User: The target is a USP8 dimerisation domain-containing protein from Gnathostomata.

Target sequence: MGDPSDVSLTPEERVRALTKKGSSVEVSDDVPPRRYFRSGMELIRMAHVYTEEGNIEHAFILYNKYITLFIEKLPKHREYKTANIPEKKDTLKKLKDIAFPQAEILKKALLKRFELEYSNYLLKKKEEEEALVQEQSRQRALDAERVRVADMLRRQREQEQFSAFEEMIRRQDLEKERHKVLLEFATPSDLCMYMCVADKKCLHSDPCDRSKAVWRA

Starting nanobody binder, numbered sequentially along its chain: QVQLVESGGGLVQAGGSLRLSCAVSGRIGSYGWMGWFRQAPGKEREFVATIFKFLGTTLYADSVKGRFTISRDTAKNMVFLQMNSLKIEDTALYYCAVRESLDTGDLADEDKYDYWGQGTQVTVSS

The predicted pose of the binder on its target:
Amino acid sequence: MGDPSDVSLTPEERVRALTKKGSSVEVSDDVPPRRYFRSGMELIRMAHVYTEEGNIEHAFILYNKYITLFIEKLPKHREYKTANIPEKKDTLKKLKDIAFPQAEILKKALLKRFELEYSNYLLKKKEEEEALVQEQSRQRALDAERVRVADMLRRQREQEQFSAFEEMIRRQDLEKERHKVLLEFATPSDLCMYMCVADKKCLHSDPCDRSKAVWRA
Amino acid sequence: QVQLVESGGGLVQAGGSLRLSCAVSGRIGSYGWMGWFRQAPGKEREFVATIFKFLGTTLYADSVKGRFTISRDTAKNMVFLQMNSLKIEDTALYYCAVRESLDTGDLADEDKYDYWGQGTQVTVSS
């Protein structure tokens, strides 16, 4: 059962919910059927008051209670057909001249109001969906930028590593050329000096040691 | 002026189903009852079912209760009769009728119905 105040329901669903609230009238076979005619007079009086106050939801409910009472519920009362009820004729006139016409007018007014509320609900929901999509798009763009920056930093580290590797190779080649030249033209003292540098700590006073002079580093 | 046009009649085997429709043209108030009557050959016309336009309250003849369902579409001013578990005895000319009287006494009384259709034939074969 829908809540008639729920703006997410269609206008037709909301009116059906209000109509069902009006259908909740009870009639007891233990109460003389004539007594319900006084209750009916109060229902229609109150429905008129709510109409004048602009409370069309309550007015519609009360007119529907009046209609339900006299059209659906009371005719099923055990004593209804046999009881002398002079109020019947006046009540049938009020149904025709007041209750049904007013219920139709109020139903139209409620549908018009509910259409506006439903349209506003749909617009608000669309705005929320658009905002969510926009935030998701913004987040994806931020994530893509983060990935692009990470890739750039990784490429920079790889380039630095490659450059370092190239420098290492260049230094190894220069070392090989230096050793080749020294071996080709070396004197005994030059070999001793070279061996001291290769040994790294040639601090001895060995007979070869006059060639211990540290050549330029 | 109110005019009633029935449709959906035809030939059907016993135990089968058929759905009658009645289109109501013209203006009727929300306090009307829309009903179905039927007349078998050589017999008096008899009440089948009626529905209150505004609230959807229904009344059925005992002979069809549980097998037939009356319904309405208030937006299109239509009334329907779903007939299930059809019997040979259901063979008849089916009439749509509208009652605008607010007096709810004897809803089965055909004399209280103000407007009538031309009828649609339903024939149930063995």

Model: Every structure and binding effect described here is a computed prediction, not a measurement.

User: In the first trial, does the binder lose affinity with Y31W and F54M?

Model: Yes, it is predicted to, so the starting design remains the current lead. Its Y31, in CDR1, rests against target F100, while its F54, in CDR2, nestles among target I67, F100, A103 and E104. The variant has no reliable pose, so its contacts are unknown. Flexible methionine may fill that largely nonpolar patch less well than a ring.

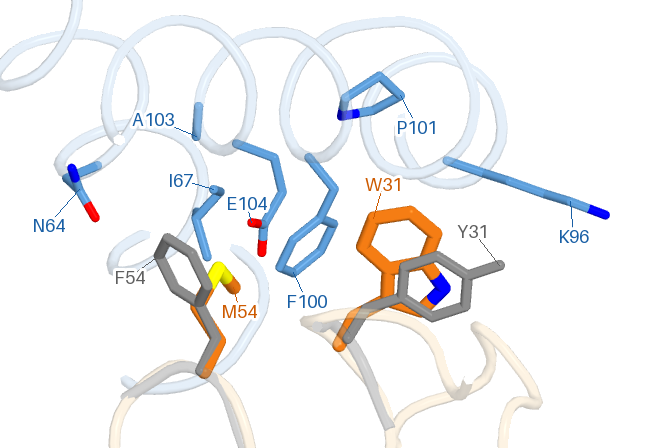
Y31W and F54M overlaid on the lead's pose near target I67, F100 and E104, with old side chains gray, new ones orange and target residues blue. Dashes in these pictures mark polar contacts in a single prediction; the text counts only contacts that most of the models share.

User: With F52S and L102S, would the binder lose its grip?

Model: Yes, its predicted grip loosens. Binder F52 lies against target I71 and F100, and L102, in CDR3, against target L95, K96 and F100. The new pose is uncertain, but two small, polar serines would probably leave this greasy surface poorly covered.

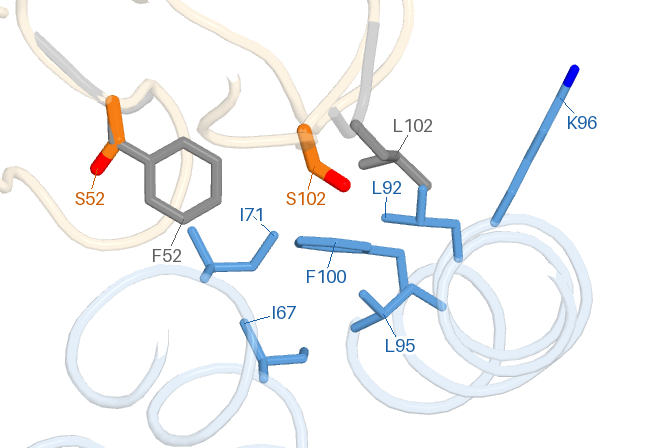
F52S and L102S overlaid on the lead's pose near target I71, L95 and F100.

User: Suppose Y31L and F52Y are introduced. What happens to binding?

Model: It is expected to weaken. Both original rings touch target F100. Leucine removes one, and tyrosine adds a hydroxyl to the other, which may be costly to bury near target I71. Without a dependable pose, that remains an inference.

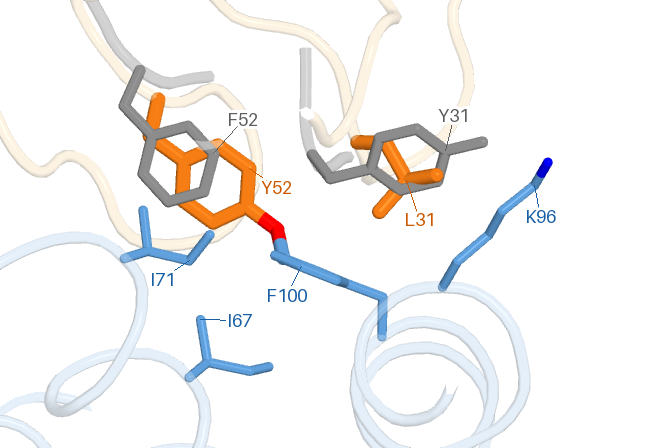
Y31L and F52Y beside target I71 and F100.

User: How would binding shift with F52Y and F54D?

Model: It would likely weaken, and the binder's placement is unclear. Aspartate replaces a ring that touches target I67, F100 and E104, so it could both forfeit nonpolar packing and repel the glutamate. F52Y may contribute too.

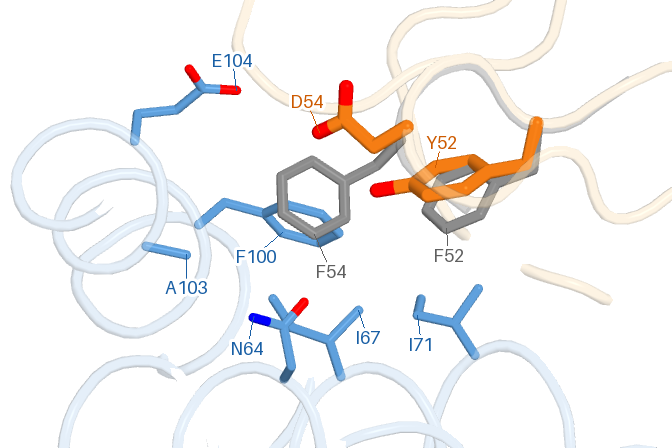
F52Y and F54D overlaid on the lead's pose near target I67, F100 and E104.

User: Say the binder takes on S30L and L55E. What happens?

Model: Predicted binding decreases. Binder S30 hydrogen-bonds to target E104, which a leucine side chain cannot do. Binder L55 sits against target I67 and T68, where glutamate would bring a negative charge near target E72. Either could hurt, though no clear pose emerges.

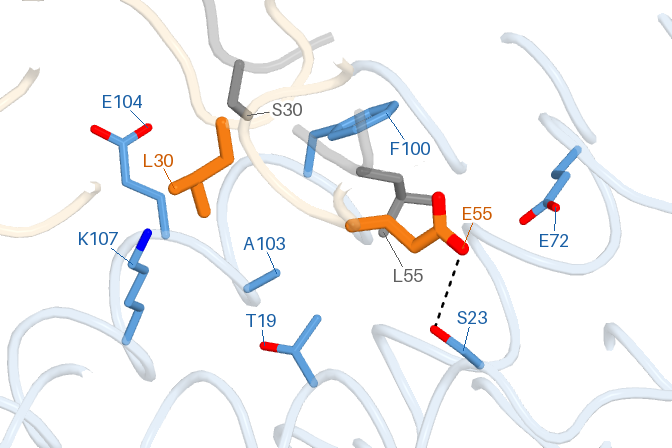
S30L and L55E near target E72 and E104.

User: Does the variant with F52V and L55F retain, exceed or fall short of the current lead's binding?

Model: It is predicted to fall short, with an unresolved pose. Valine may be too short to span target I71 and F100 as F52 does, while phenylalanine at binder position 55 may crowd target I67 and T68.

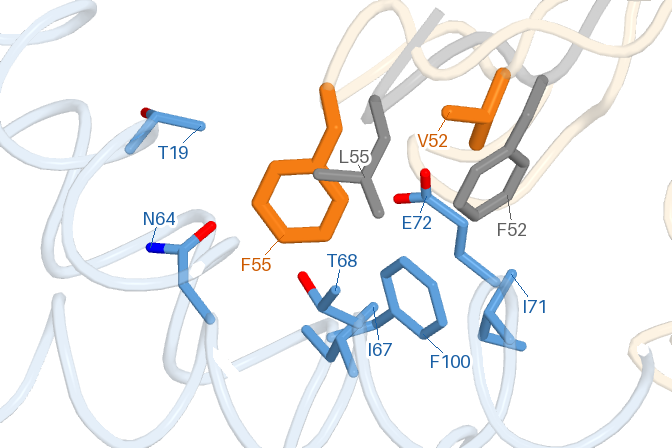
F52V and L55F near target I67, T68, I71 and F100.

User: Do Y31L and T57S cost affinity?

Model: Yes, computed affinity drops. The binder gives up the tyrosine against target F100 and trims a methyl group from T57, the CDR2 residue touching target E72. Serine keeps the hydroxyl, making it the milder change, but the pose is doubtful and neither swap can be singled out.

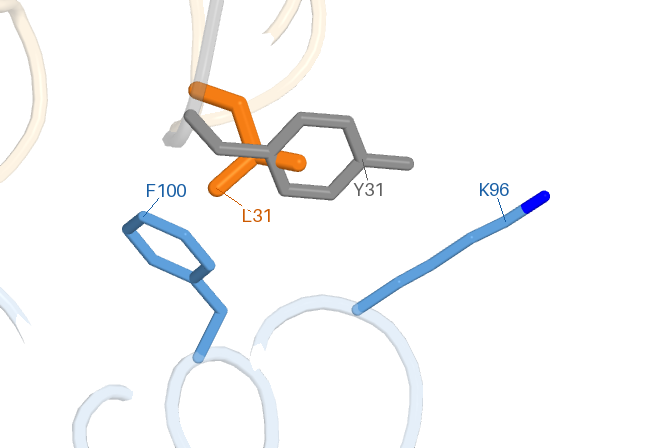
Y31L beside target K96 and F100.

User: Would S30V with Y31P loosen the grip?

Model: Yes, the modelled grip loosens, leaving no trustworthy pose. Valine lacks the hydroxyl that S30 can offer target E104. Proline removes the ring beside target F100 and restricts the backbone, possibly distorting CDR1.

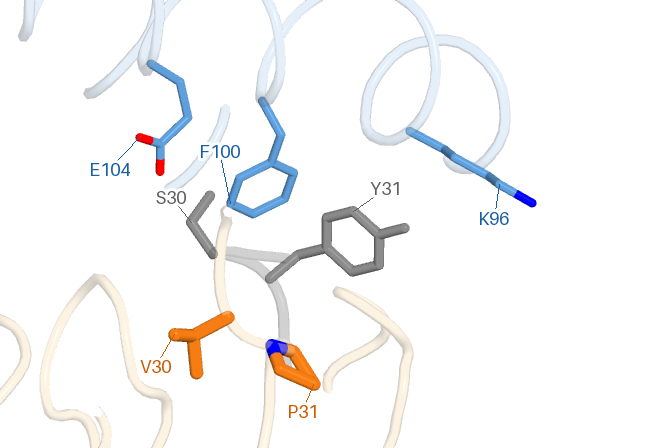
S30V and Y31P overlaid on the lead's pose near target F100 and E104.

User: What if S30R and L102M go in?

Model: Binding would probably weaken. Arginine could in principle pair with target E104, but may be too long for the spot where serine makes its hydrogen bond. Methionine stays hydrophobic, yet may fit target L95, K96 and F100 less snugly than leucine. The prediction settles on no pose to test either idea.

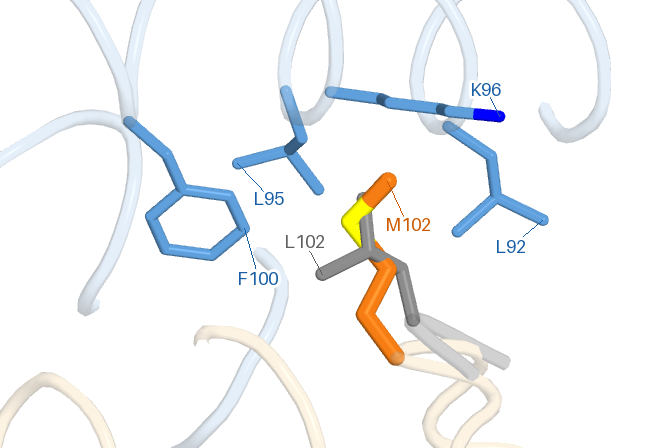
L102M beside target L95, K96 and F100.

User: Which way does binding move with F54L and L55V?

Model: It is predicted to decline. Both CDR2 residues touch target I67 in the current lead, and both become smaller. The variant cannot be placed with confidence, but hydrophobic character alone seems insufficient here, and reach may matter too.

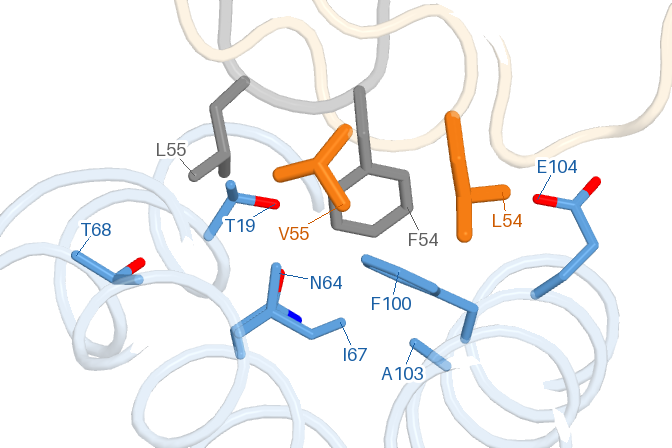
F54L and L55V near target I67, T68 and F100.

User: Take S30G and D103N. What happens to binding?

Model: It decreases in the prediction, and the pose is unsettled. Glycine removes the side chain facing target E104. Binder D103, in CDR3, only grazes target L92, so its contacts say little about the effect of neutralising it.

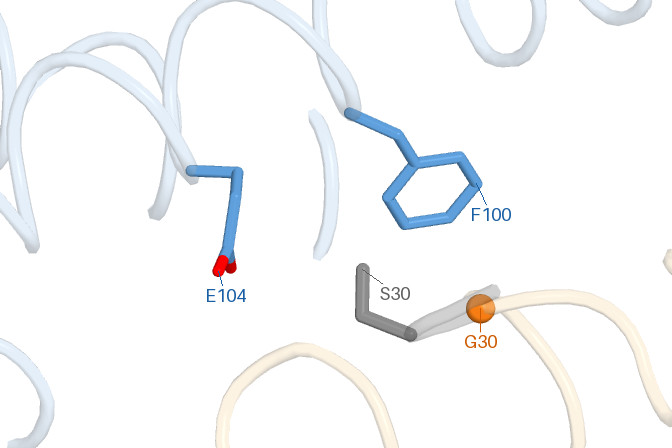
S30G beside target F100 and E104.

User: How does a variant with Y31I and L102I compare with the current lead?

Model: Its predicted binding falls short. Both positions border target F100, and L102 also meets target L95 and K96. Isoleucine branches close to the backbone, which might spoil the fit even where it matches leucine's size. The new contacts cannot be read reliably.

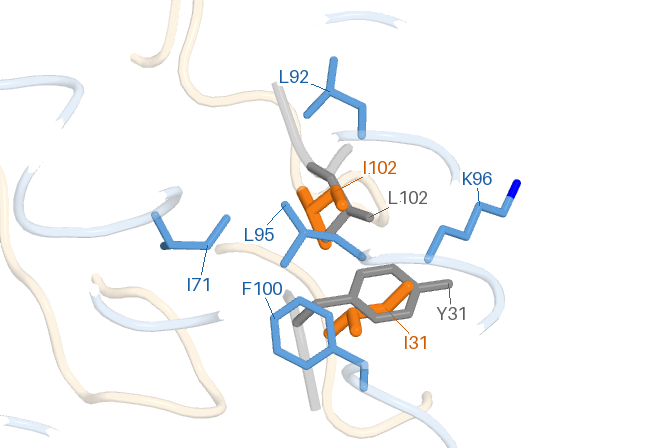
Y31I and L102I near target L95, K96 and F100.

User: Is affinity lost with S30R and L55V?

Model: Yes, a loss is predicted, with no convincing pose. The serine that bonds to target E104 is gone, and valine has less reach toward target I67 and T68. Each swap has also fared worse with another partner, but neither is isolated.

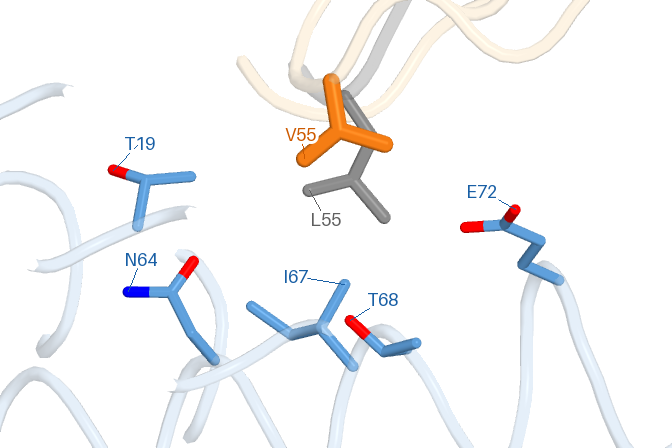
L55V overlaid on the lead's pose near target I67 and T68.

User: Would the binder lose grip with T57N and D103I?

Model: Yes, its grip is expected to slacken. Asparagine changes the shape of the polar group facing target E72. Isoleucine might seem suited to target L92, which D103 brushes, but it also removes a charge. With the pose in doubt, the contacts leave the cause open.

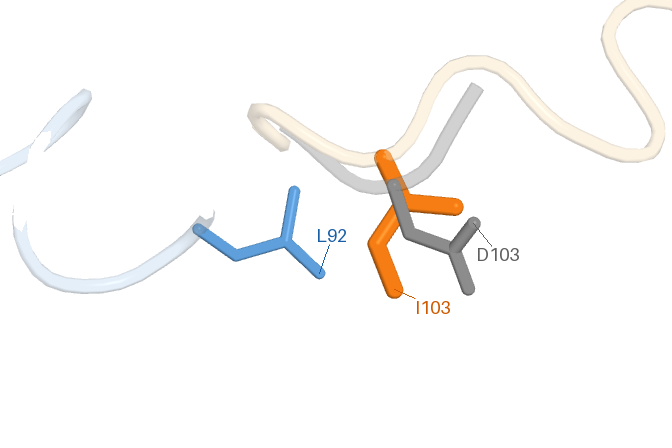
D103I overlaid on the lead's pose beside target L92.

User: Suppose the swaps are T57R and L102M. What becomes of binding?

Model: It would probably weaken, so the starting design is still the current lead. Arginine offers target E72 an opposite charge, but may be too bulky for threonine's place, and methionine again alters the side chain against target L95 and F100. No credible pose supports a salt bridge.

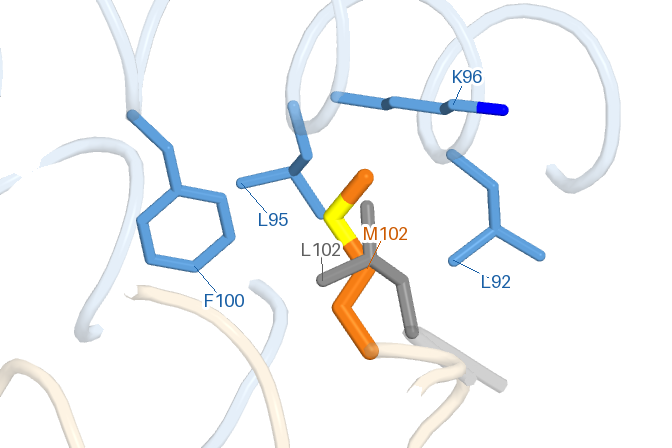
L102M near target L92, L95 and F100.

User: How would binding shift with F54W and T57S?

Model: It is predicted to strengthen greatly, and both swaps carry forward into the current lead. W54 keeps phenylalanine's contacts with target I67, F100, A103 and E104, extends to target F60 and K107, and hydrogen-bonds to target N64. The larger ring, with its NH donor, appears to fill a pocket that methionine, leucine and aspartate may leave partly empty.

S57 still touches target E72 and now hydrogen-bonds to it. T57S also appears in the weaker Y31L variant, so it guarantees no gain, and the credit here belongs to the pair.

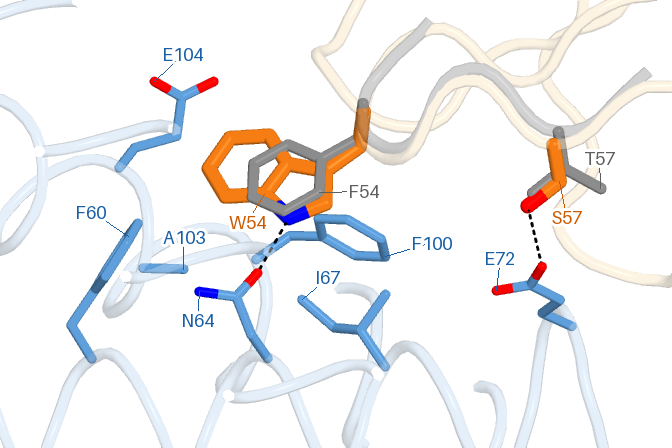
F54W and T57S among target F60, N64, I67, E72 and F100.

User: Say G29F and Y31G are added to the current lead. What happens?

Model: Predicted binding increases greatly, and both swaps are kept. Binder G29 has no consistent target contact, whereas F29 lies against target K96 and F100. G31 only skims F100, where tyrosine previously rests. CDR1 thus seems to cover F100 from a new position, with glycine perhaps supplying room or flexibility. The earlier swaps at 31 all come without a replacement ring at 29, which may explain the difference.

Elsewhere, binder F52 gains contact with target I67 and E72, L55 leaves target I67, and binder D103 forms a salt bridge with target K88.

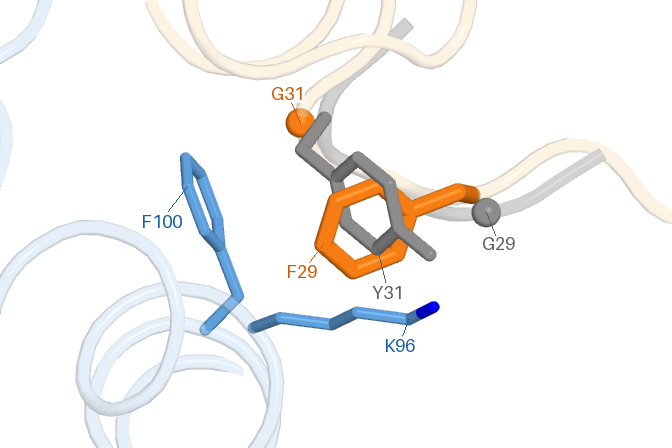
G29F and Y31G beside target K96 and F100.

User: Which design is best overall?

Model: The one carrying G29F, Y31G, F54W and T57S. It is predicted to bind far better than the starting design, and its modelled interface is confident.

Final sequence: QVQLVESGGGLVQAGGSLRLSCAVSGRIFSGGWMGWFRQAPGKEREFVATIFKWLGSTLYADSVKGRFTISRDTAKNMVFLQMNSLKIEDTALYYCAVRESLDTGDLADEDKYDYWGQGTQVTVSS

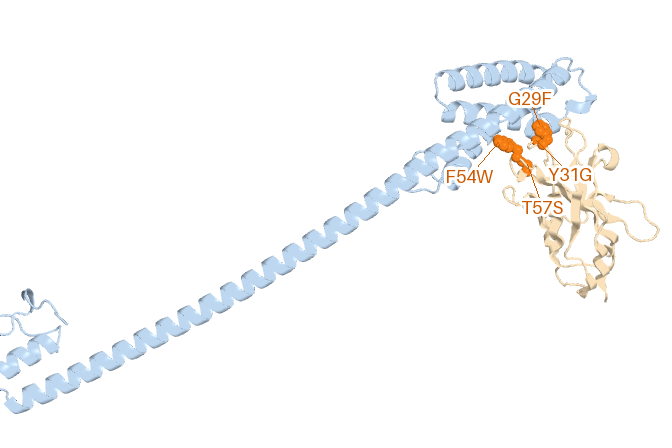
The final complex, with the target pale blue, the binder pale orange and side chains that differ from the start as orange spheres.

User: What does this target want from a binder?

Model: The predictions favor broad hydrophobic coverage of the helical surface around target I67, I71 and F100. Binder W54 supplies a large ring that also hydrogen-bonds to target N64, F52 spans I67, I71 and F100, and F29 and L102 cover F100 and K96, with glycine at 31 alongside. Binder W33 adds packing on target I71, and L55 on target T68 and E72.

Around that core, they favor small hydroxyl side chains, with binder S30 bonding to target E104 and S57 to target E72, and an acidic D103 opposite target K88. In CDR3, T104 hydrogen-bonds to the backbone of target I71, and the backbone of G105 to target K81.

They disfavor shrinking or adding polarity to F52, smaller side chains at 54, replacing S30, L55 or L102, arginine opposite the target's glutamates, and losing the ring at 31 without one at 29. All swaps come in pairs, and the weaker variants lack reliable poses, so these cautions are firmer for the combinations than for any single swap.